# An antibody Fv against a lipoyl-binding domain

The target is a lipoyl-binding domain-containing protein from the Bacillaceae, possibly a single domain of it. The binder is an antibody Fv.

Target sequence: MMEYEVFPKRWGNGQIITSPVKGSVVCIRVETGGKVLEQELIVMIREERGNVKQILTGTNGIVDKVSVKVGDKVVRGDVLLFIKEVL

Starting Fv: VH: QVQLVESGGGVVQPGRSLRLSCAASGFTVSSNFMHWVRQAPGKGLEWVAVIYGRNGRTYYTDSVKGRFTISRDNSKNTLYLQMNTLRAEDTAVYYCARERLESKYTYPGGMDVWGKGTTVTVSS VL: DIQMTQSPSSLSASVGDRVTITCRASQSIDLALNWYQQKPGKAPKLLIYAAIALQSGVPSRFSGSGSGTDFTLTISSLQPEDFATYYCQQYYSRPYTFGGGTKVEIK

Co-folded model of the target and the binder:
Amino acid sequence: MMEYEVFPKRWGNGQIITSPVKGSVVCIRVETGGKVLEQELIVMIREERGNVKQILTGTNGIVDKVSVKVGDKVVRGDVLLFIKEVL
Amino acid sequence: QVQLVESGGGVVQPGRSLRLSCAASGFTVSSNFMHWVRQAPGKGLEWVAVIYGRNGRTYYTDSVKGRFTISRDNSKNTLYLQMNTLRAEDTAVYYCARERLESKYTYPGGMDVWGKGTTVTVSS
Amino acid sequence: DIQMTQSPSSLSASVGDRVTITCRASQSIDLALNWYQQKPGKAPKLLIYAAIALQSGVPSRFSGSGSGTDFTLTISSLQPEDFATYYCQQYYSRPYTFGGGTKVEIK
């Protein structure tokens, strides 16, 4: 199986945040147009075994798009949201 | 293996200063979120401060803002709490605690490693 | 600040009992809640994170449930080593406030 980057991928002046695991989205702390700060919690994903993966931003920025909603099932590499970086 | 050891507690008069140290082993302080949590005698837990692992941002509970400073010395792998203008209500056992980062972007959650605590008594 | 109200403040139970402890937040905190166990003279120990996830090494008799404002810690069959004080803590927003604690005592 190809190992995809499970964290921010660079895209122009922004980042694409992808799921690091297979699971269900159980918490989204951000919305389109919202400001985010580096190392703040943005998404929680519950794995089948009951663990919860808590996802932090990798940069300061503005949320460009939220691609998921609470309750959505995701697999590793699925897009969660887009962040436009603020330097 | 993974251990936190606080020191620097003692008995001091109101208005004085004290610096607490928290020596870490088995992991790197600057790679994790590091917290101070206190517990007054016979009371519950109170979160005091955090320093973020990579960016070094700090946050405090309101009752200590402007008086306490959380910091770290990465060369010594040590967390500090500088406590100025101490008041009787600051009397407590002070714990340092690690909130482990799994990577730059994920963590399993919670304060998973705690020190044994160091006691600060502020009395005249 | 987000206030965390724990109930009961204390309870007495026998070995083998099912014990339920509740925690209520003054506003929605989604799943951003931890549960800790503390024995006298010892530092707290993390049991549950993200309201529902069992910390590694914690016995499966412990479980967490709830979201939003109402949360529950359950011990399915109380053991002698479970007599302790239990604290919830929200980490939705700073300051990361704790509940007042629930002391679980031997009946």

Binder residues carry H: for the heavy chain or L: for the light chain, and are numbered sequentially along each chain. Residues without a prefix belong to the target.

The site combines strands and loops. One strand runs through Val52, Lys53, Gln54, Ile55 and Leu56, and others contribute Val26, Cys27, Met44 and Arg46. Loops supply Phe7, Pro8, Arg29, Leu41 and the acidic stretch Glu38, Gln39, Glu40.

The structures and outcomes here are computer predictions, not laboratory measurements. Each variant is compared with the template, the best design up to that point, beginning with the starting Fv.

## 1. H:Tyr105Ser and H:Gly109Glu

With H:Tyr105Ser and H:Gly109Glu in CDR-H3, predicted binding is greatly reduced. In the template, H:Tyr105 lies against Phe7, Pro8 and Gly58 and forms a backbone hydrogen bond with Leu56, while H:Gly109 only grazes Gln54. Serine gives up the ring's broad surface, and glutamate adds bulk and charge where there was no side chain. The variant cannot be placed reliably on the target, so either explanation is an inference.

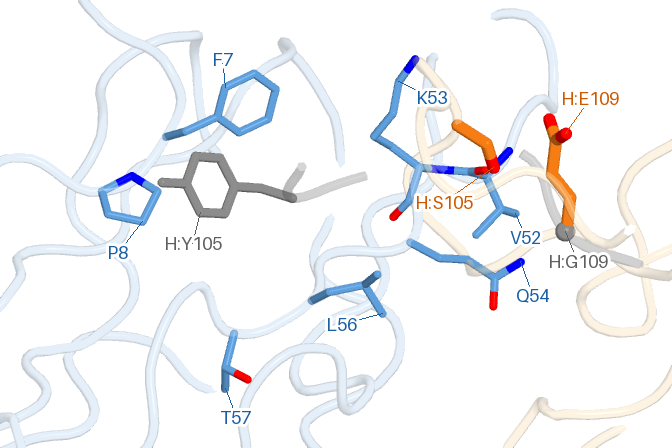
H:Tyr105Ser and H:Gly109Glu are overlaid on the template's pose, with old side chains gray, new ones orange, and target residues including Phe7, Pro8, Gln54 and Leu56 blue. Throughout, dashed lines are the polar contacts of just the one model drawn; the text counts only contacts that most of the models share.

## 2. H:Lys104Glu, H:Pro108Leu and L:Ala32Leu

Predicted affinity rises with H:Lys104Glu, H:Pro108Leu and L:Ala32Leu. In CDR-L1, L:Ala32 scarcely reaches Met44, whereas leucine meets Arg29, Leu41 and Met44. Filling this largely nonpolar space is a plausible source of the gain, though it is not tested alone. H:Leu108 keeps the proline's backbone hydrogen bond to Gln54. The gain comes even though the previously unengaged H:104 now sets a negative charge near Glu38, and H:Asn55 loses its backbone bond to Gln39. This variant becomes the template.

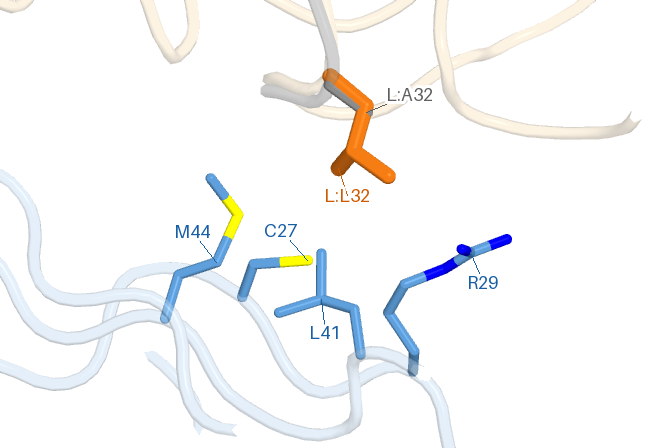
L:Ala32Leu is shown with Cys27, Arg29, Leu41 and Met44.

## 3. L:Ala50Val and L:Arg94Asn

The variant carrying L:Ala50Val and L:Arg94Asn is expected to be a weaker binder. Valine in CDR-L2 retains the alanine's contact with Val52 and also reaches Gln54. In CDR-L3, however, neutral asparagine gives up the arginine's salt bridge with Glu40 and finds no lasting partner. H:Tyr52 and H:Asn55 also lose contacts with Gln39, and H:Glu102 loses packing with Lys53. A looser hold on the acidic loop may outweigh the added packing.

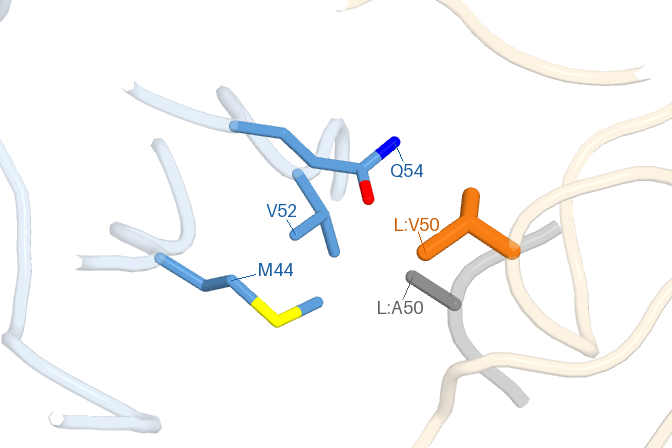
L:Ala50Val appears beside Met44, Val52 and Gln54.

## 4. H:Gly53Pro and L:Asp30Gln

Predicted binding is improved by H:Gly53Pro with L:Asp30Gln. Where glycine in CDR-H2 only brushed Gln39, proline rests against it and hydrogen-bonds to it through the backbone, perhaps by stiffening the loop in a suitable shape. L:Gln30 touches Cys27 as the aspartate did, without the charge. H:Tyr52 gains packing and a hydrogen bond with Glu40, and H:Thr106 meets Phe7, while H:Phe33 leaves Gln39 and H:Asn55 releases the Glu38 backbone. Both mutations pass into the template.

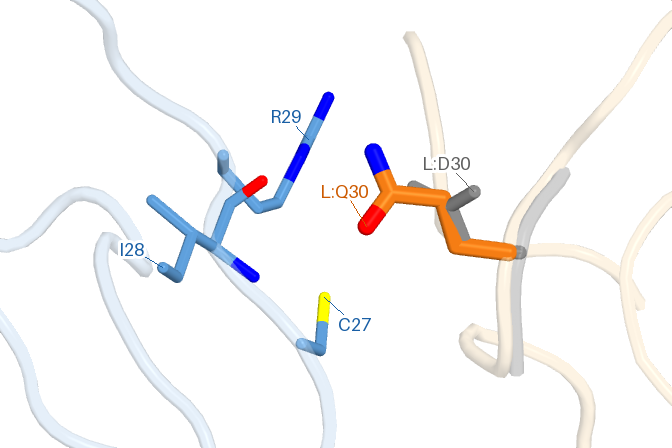
L:Asp30Gln is drawn with Cys27, Ile28 and Arg29.

## 5. H:Tyr52Trp and H:Ser103Tyr

Combining H:Tyr52Trp with H:Ser103Tyr makes predicted affinity fall sharply. Tryptophan still contacts Gln39 but lacks the tyrosine's hydroxyl, and both the hydrogen bond and the packing with Glu40 disappear. So do the H:Arg57 salt bridge with Glu40 and the H:Asn55 bond to Gln39. H:103 trades a faint contact with Tyr4 for packing against Val6. This and other new packing apparently cannot replace the polar network.

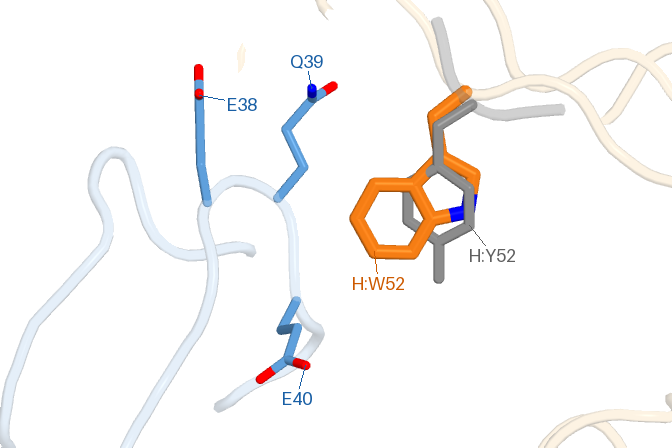
H:Tyr52Trp is shown next to Glu38, Gln39 and Glu40.

## 6. H:Leu101Arg and L:Tyr49Phe

H:Leu101Arg and L:Tyr49Phe give what is expected to be a much weaker binder. The framework residue L:Tyr49 lies against Val52 and hydrogen-bonds to its backbone. Phenylalanine, without the hydroxyl, only skims Val52 and Gln54. H:Arg101 replaces a marginal contact with Leu56 by a hydrogen bond to Gln39, but H:Asn55 loses its own bond there. The missing hydroxyl is a reasonable suspect, although the arginine may contribute.

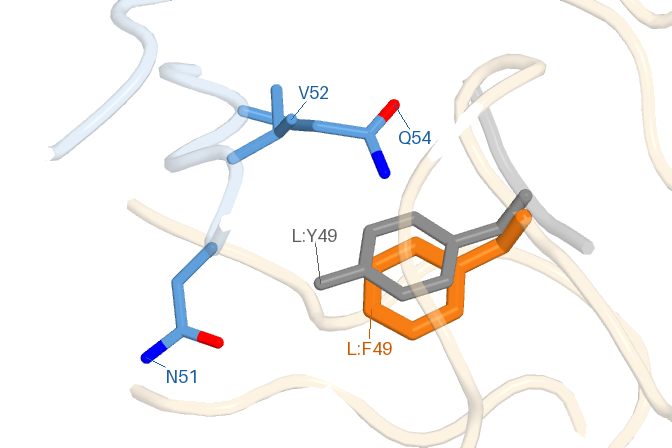
L:Tyr49Phe appears with Asn51, Val52 and Gln54.

## 7. H:Ser31Lys and H:Tyr107Phe

After H:Ser31Lys and H:Tyr107Phe, predicted binding is essentially unchanged. Neither residue at H:31 in CDR-H1 engages the target consistently. H:Phe107 reproduces the tyrosine's backbone hydrogen bond with Gln54 and its packing against Gln54 and Leu56, which suggests that this hydroxyl is dispensable. The template is kept.

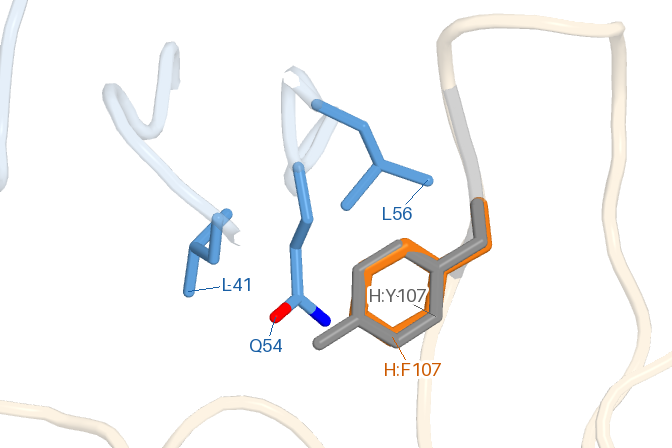
H:Tyr107Phe is drawn against Leu41, Gln54 and Leu56.

## 8. L:Leu31Val, L:Ala50Tyr and L:Arg94Pro

Predicted affinity falls steeply with L:Leu31Val, L:Ala50Tyr and L:Arg94Pro. In the template, L:Leu31 contacts Val26 and Met44, L:Ala50 sits against Met44 and Val52, and L:Arg94 pairs with Glu40. Valine shortens the first side chain, tyrosine may crowd the second site, and proline cannot form the salt bridge. No dependable binding arrangement emerges to distinguish these possibilities.

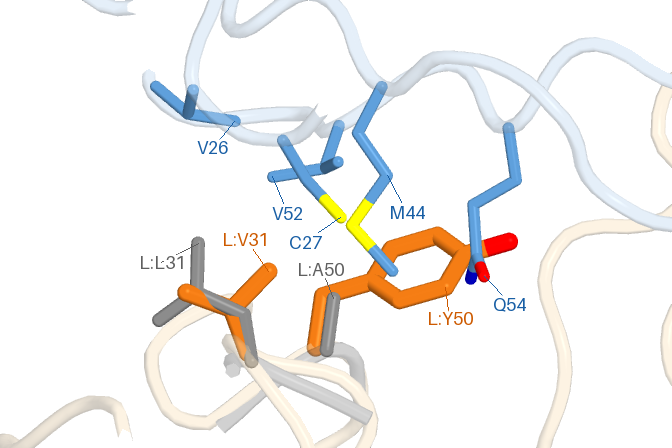
L:Ala50Tyr and L:Leu31Val are superimposed on the template's pose near Val26, Met44 and Val52.

## 9. H:Phe33Tyr, H:Tyr107Leu and H:Gly109Trp

For H:Phe33Tyr, H:Tyr107Leu and H:Gly109Trp together, predicted binding is strongly reduced. H:Tyr33 keeps the contact with Leu56 and adds a hydrogen bond to the Gln39 backbone. H:Leu107, however, loses the backbone bond with Gln54 and the packing against Leu56, and only grazes Gln54. H:Trp109 engages Gln54 no more than glycine did. The Fv shifts on the target, shedding other contacts. Loss of the flat ring at H:107, bulk at H:109, or both could be responsible.

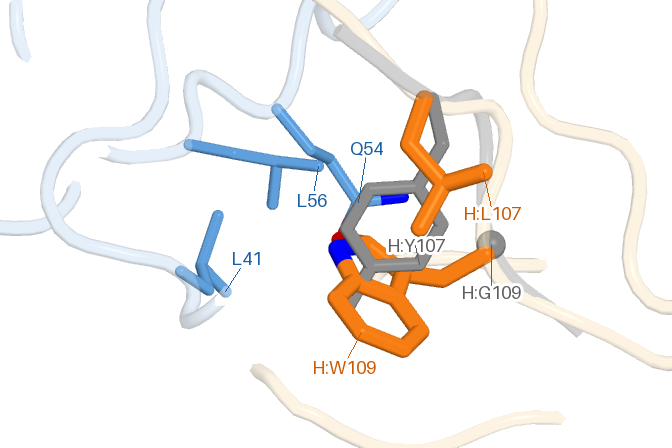
H:Tyr107Leu and H:Gly109Trp are shown with Leu41, Gln54 and Leu56.

## 10. H:Leu108Gln and L:Ala53Tyr

A far weaker binder is expected from H:Leu108Gln with L:Ala53Tyr. H:Gln108 preserves the backbone bond to Gln54. In CDR-L2, the alanine touches only Val52, while tyrosine also reaches Gly50 and Asn51 and hydrogen-bonds to Arg46. Yet L:Tyr49 loses its bond to the Val52 backbone, L:Ala50 leaves Met44, and H:Asn55 loses its bond to Gln39. The large ring may win its contacts by displacing its neighbors.

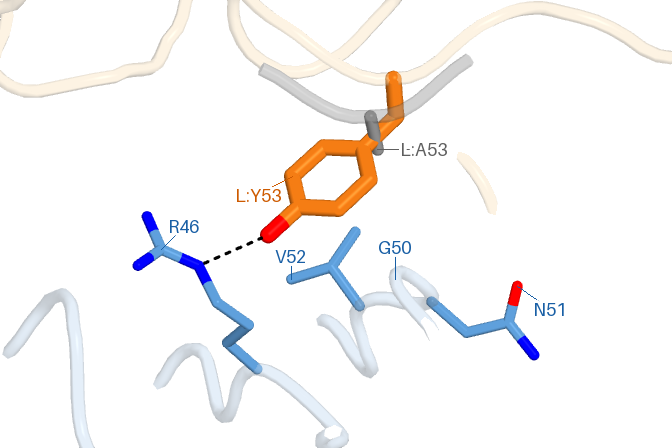
L:Ala53Tyr appears among Arg46, Gly50, Asn51 and Val52.

## 11. H:Tyr52Asp, H:Tyr105Phe and L:Tyr92Trp

H:Tyr52Asp, H:Tyr105Phe and L:Tyr92Trp lower predicted affinity drastically. The original tyrosines engage, respectively, Gln39 and Glu40, the patch around Phe7, and Arg29. The variant's placement is too uncertain for new contacts to be assigned. Aspartate is the most radical change, removing a ring and setting a negative charge beside Glu40, but the two aromatic exchanges cannot be judged separately.

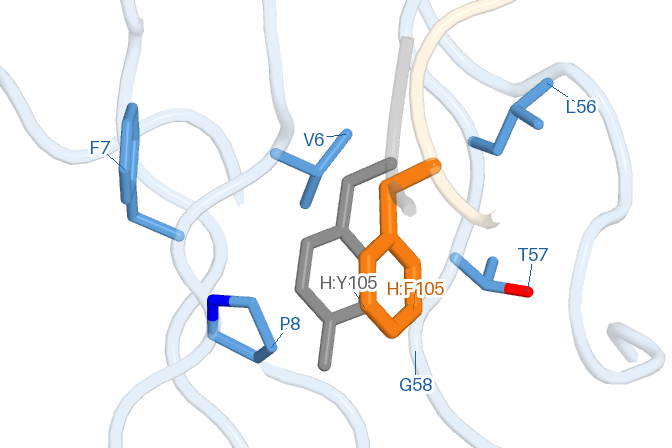
H:Tyr105Phe is drawn with Phe7, Pro8, Leu56 and Gly58.

## 12. L:Tyr91Gly and L:Tyr92Trp

Predicted binding is much reduced when CDR-L3 carries L:Tyr91Gly and L:Tyr92Trp. Tryptophan maintains the tyrosine's packing and backbone hydrogen bond with Arg29. Glycine, by contrast, abandons both the packing and the hydrogen bond that L:Tyr91 makes with Gln54, making it the likelier cause. The losses extend to L:Leu32 at Arg29, H:Thr106 at Phe7, and the L:Tyr49 bond to Val52.

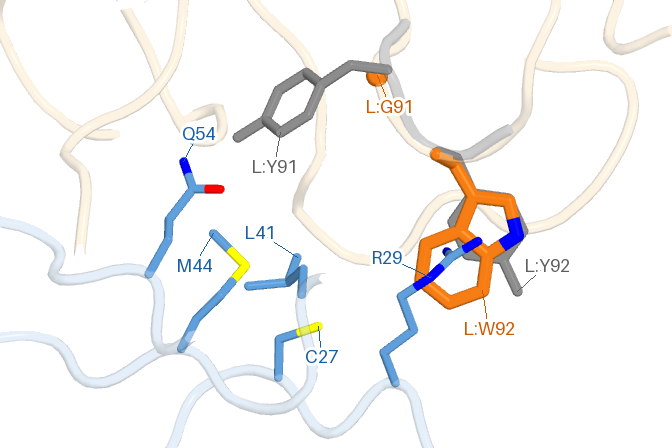
L:Tyr92Trp and L:Tyr91Gly are shown near Arg29, Leu41, Met44 and Gln54.

## 13. H:Thr58Lys and H:Leu108Gln

The pair H:Thr58Lys and H:Leu108Gln is expected to give a stronger binder. The contacts do not explain why: H:58 in CDR-H2 has no persistent partner before or after, and H:108 keeps its backbone bond to Gln54. Since glutamine is accommodated here, L:Ala53Tyr becomes the more probable cause of the decline in variant 10. This variant is the new template.

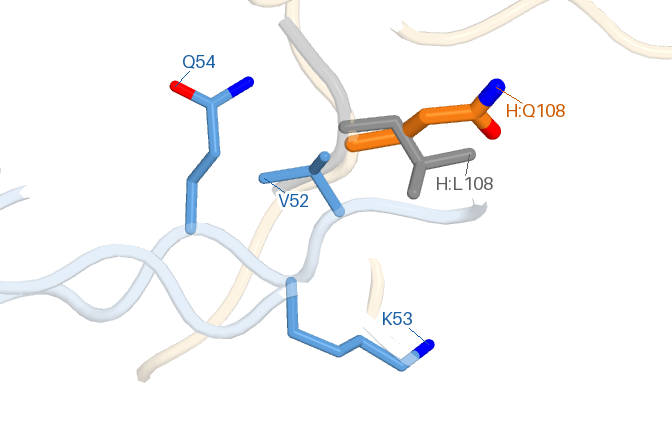
H:Leu108Gln appears alongside Val52, Lys53 and Gln54.

## 14. H:Arg57Phe and L:Tyr91Ser

With H:Arg57Phe and L:Tyr91Ser, predicted affinity falls a long way. H:Arg57 hydrogen-bonds to the Glu38 backbone and forms a salt bridge with Glu40. Phenylalanine can do neither and merely brushes Glu38. L:Ser91 has a hydroxyl but apparently lacks the reach to hold Gln54 as tyrosine does. Packing against Glu40, Met44 and Val52 also slips elsewhere, and the two mutations' shares are unknown.

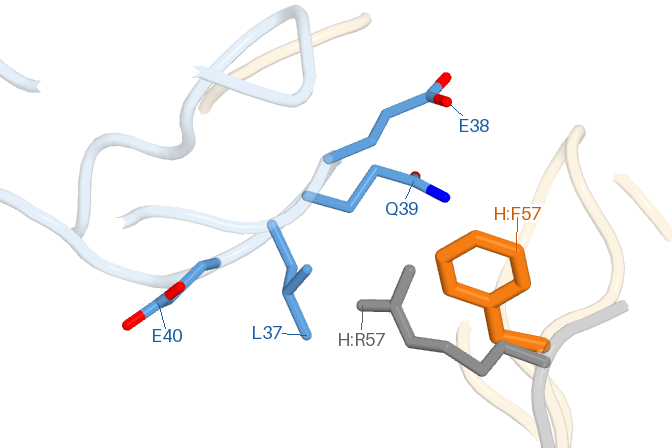
H:Arg57Phe is drawn beside Leu37, Glu38, Gln39 and Glu40.

## 15. H:Phe33Ile and L:Ile52Trp

H:Phe33Ile with L:Ile52Trp leaves predicted binding severely reduced. Isoleucine in CDR-H1 loses the ring's contact with Leu56. In CDR-L2, tryptophan keeps the contact with Arg46 but gives up Val52. H:Tyr52 also releases Glu40, and L:Ala50 leaves Met44. Both replacements are hydrophobic, which suggests that shape matters as well as nonpolar character.

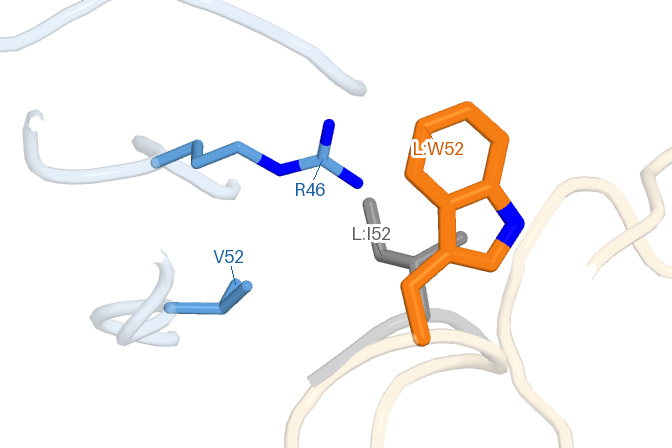
L:Ile52Trp is shown with Arg46 and Val52.

## The resulting design

Variant 13 is the best overall. Its interface is modelled with confidence, and its predicted binding is greatly improved over the start. It carries H:Gly53Pro, H:Thr58Lys, H:Lys104Glu, H:Pro108Gln (by way of leucine), L:Asp30Gln and L:Ala32Leu.

Final Fv: VH: QVQLVESGGGVVQPGRSLRLSCAASGFTVSSNFMHWVRQAPGKGLEWVAVIYPRNGRKYYTDSVKGRFTISRDNSKNTLYLQMNTLRAEDTAVYYCARERLESEYTYQGGMDVWGKGTTVTVSS VL: DIQMTQSPSSLSASVGDRVTITCRASQSIQLLLNWYQQKPGKAPKLLIYAAIALQSGVPSRFSGSGSGTDFTLTISSLQPEDFATYYCQQYYSRPYTFGGGTKVEIK

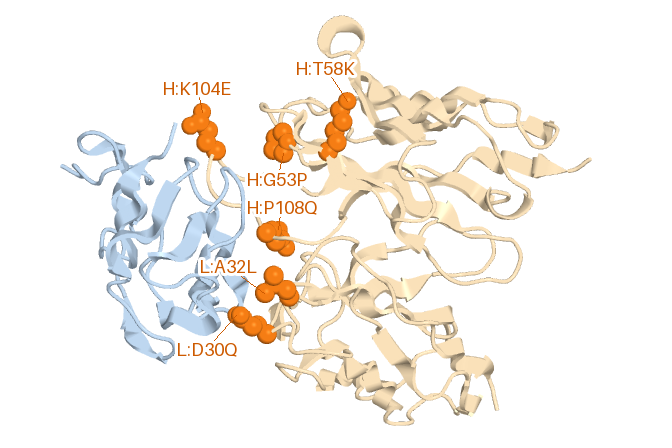
The whole final complex is shown with the target pale blue, the binder pale orange, and side chains that differ from the start as orange spheres.

## What the target favors

Because the mutations come in groups, preferences at single positions are inferences. Along the strand from Val52 to Leu56, the predictions favor backbone hydrogen bonds from H:105, H:107 and H:108, supported by aromatic rings at H:33, H:105 and H:107. Tyrosine and phenylalanine both serve at H:107, and H:108 accepts quite different side chains. Tyrosines at L:49 and L:91 combine packing with hydrogen bonds to Val52 and Gln54.

At the acidic loop, the predictions favor positive charges and hydrogen-bond donors: H:Arg54 for Glu38, H:Asn55 for Gln39, and H:Tyr52, H:Arg57 and L:Arg94 for Glu40, with H:Pro53 against Gln39. Elsewhere, H:Glu102 pairs with Lys53 and L:Tyr92 meets Arg29. Around Met44 and Val52, fitted aliphatic side chains are preferred: leucine at L:31 and L:32, isoleucine at L:52, and alanine at L:50 and L:53.

The predictions argue against shrinking the interface aromatics, removing the partners of Glu40, replacing H:Gly109 with larger residues, or putting bulky rings into CDR-L2. A new contact seldom appears to compensate for disturbing established hydrogen bonds.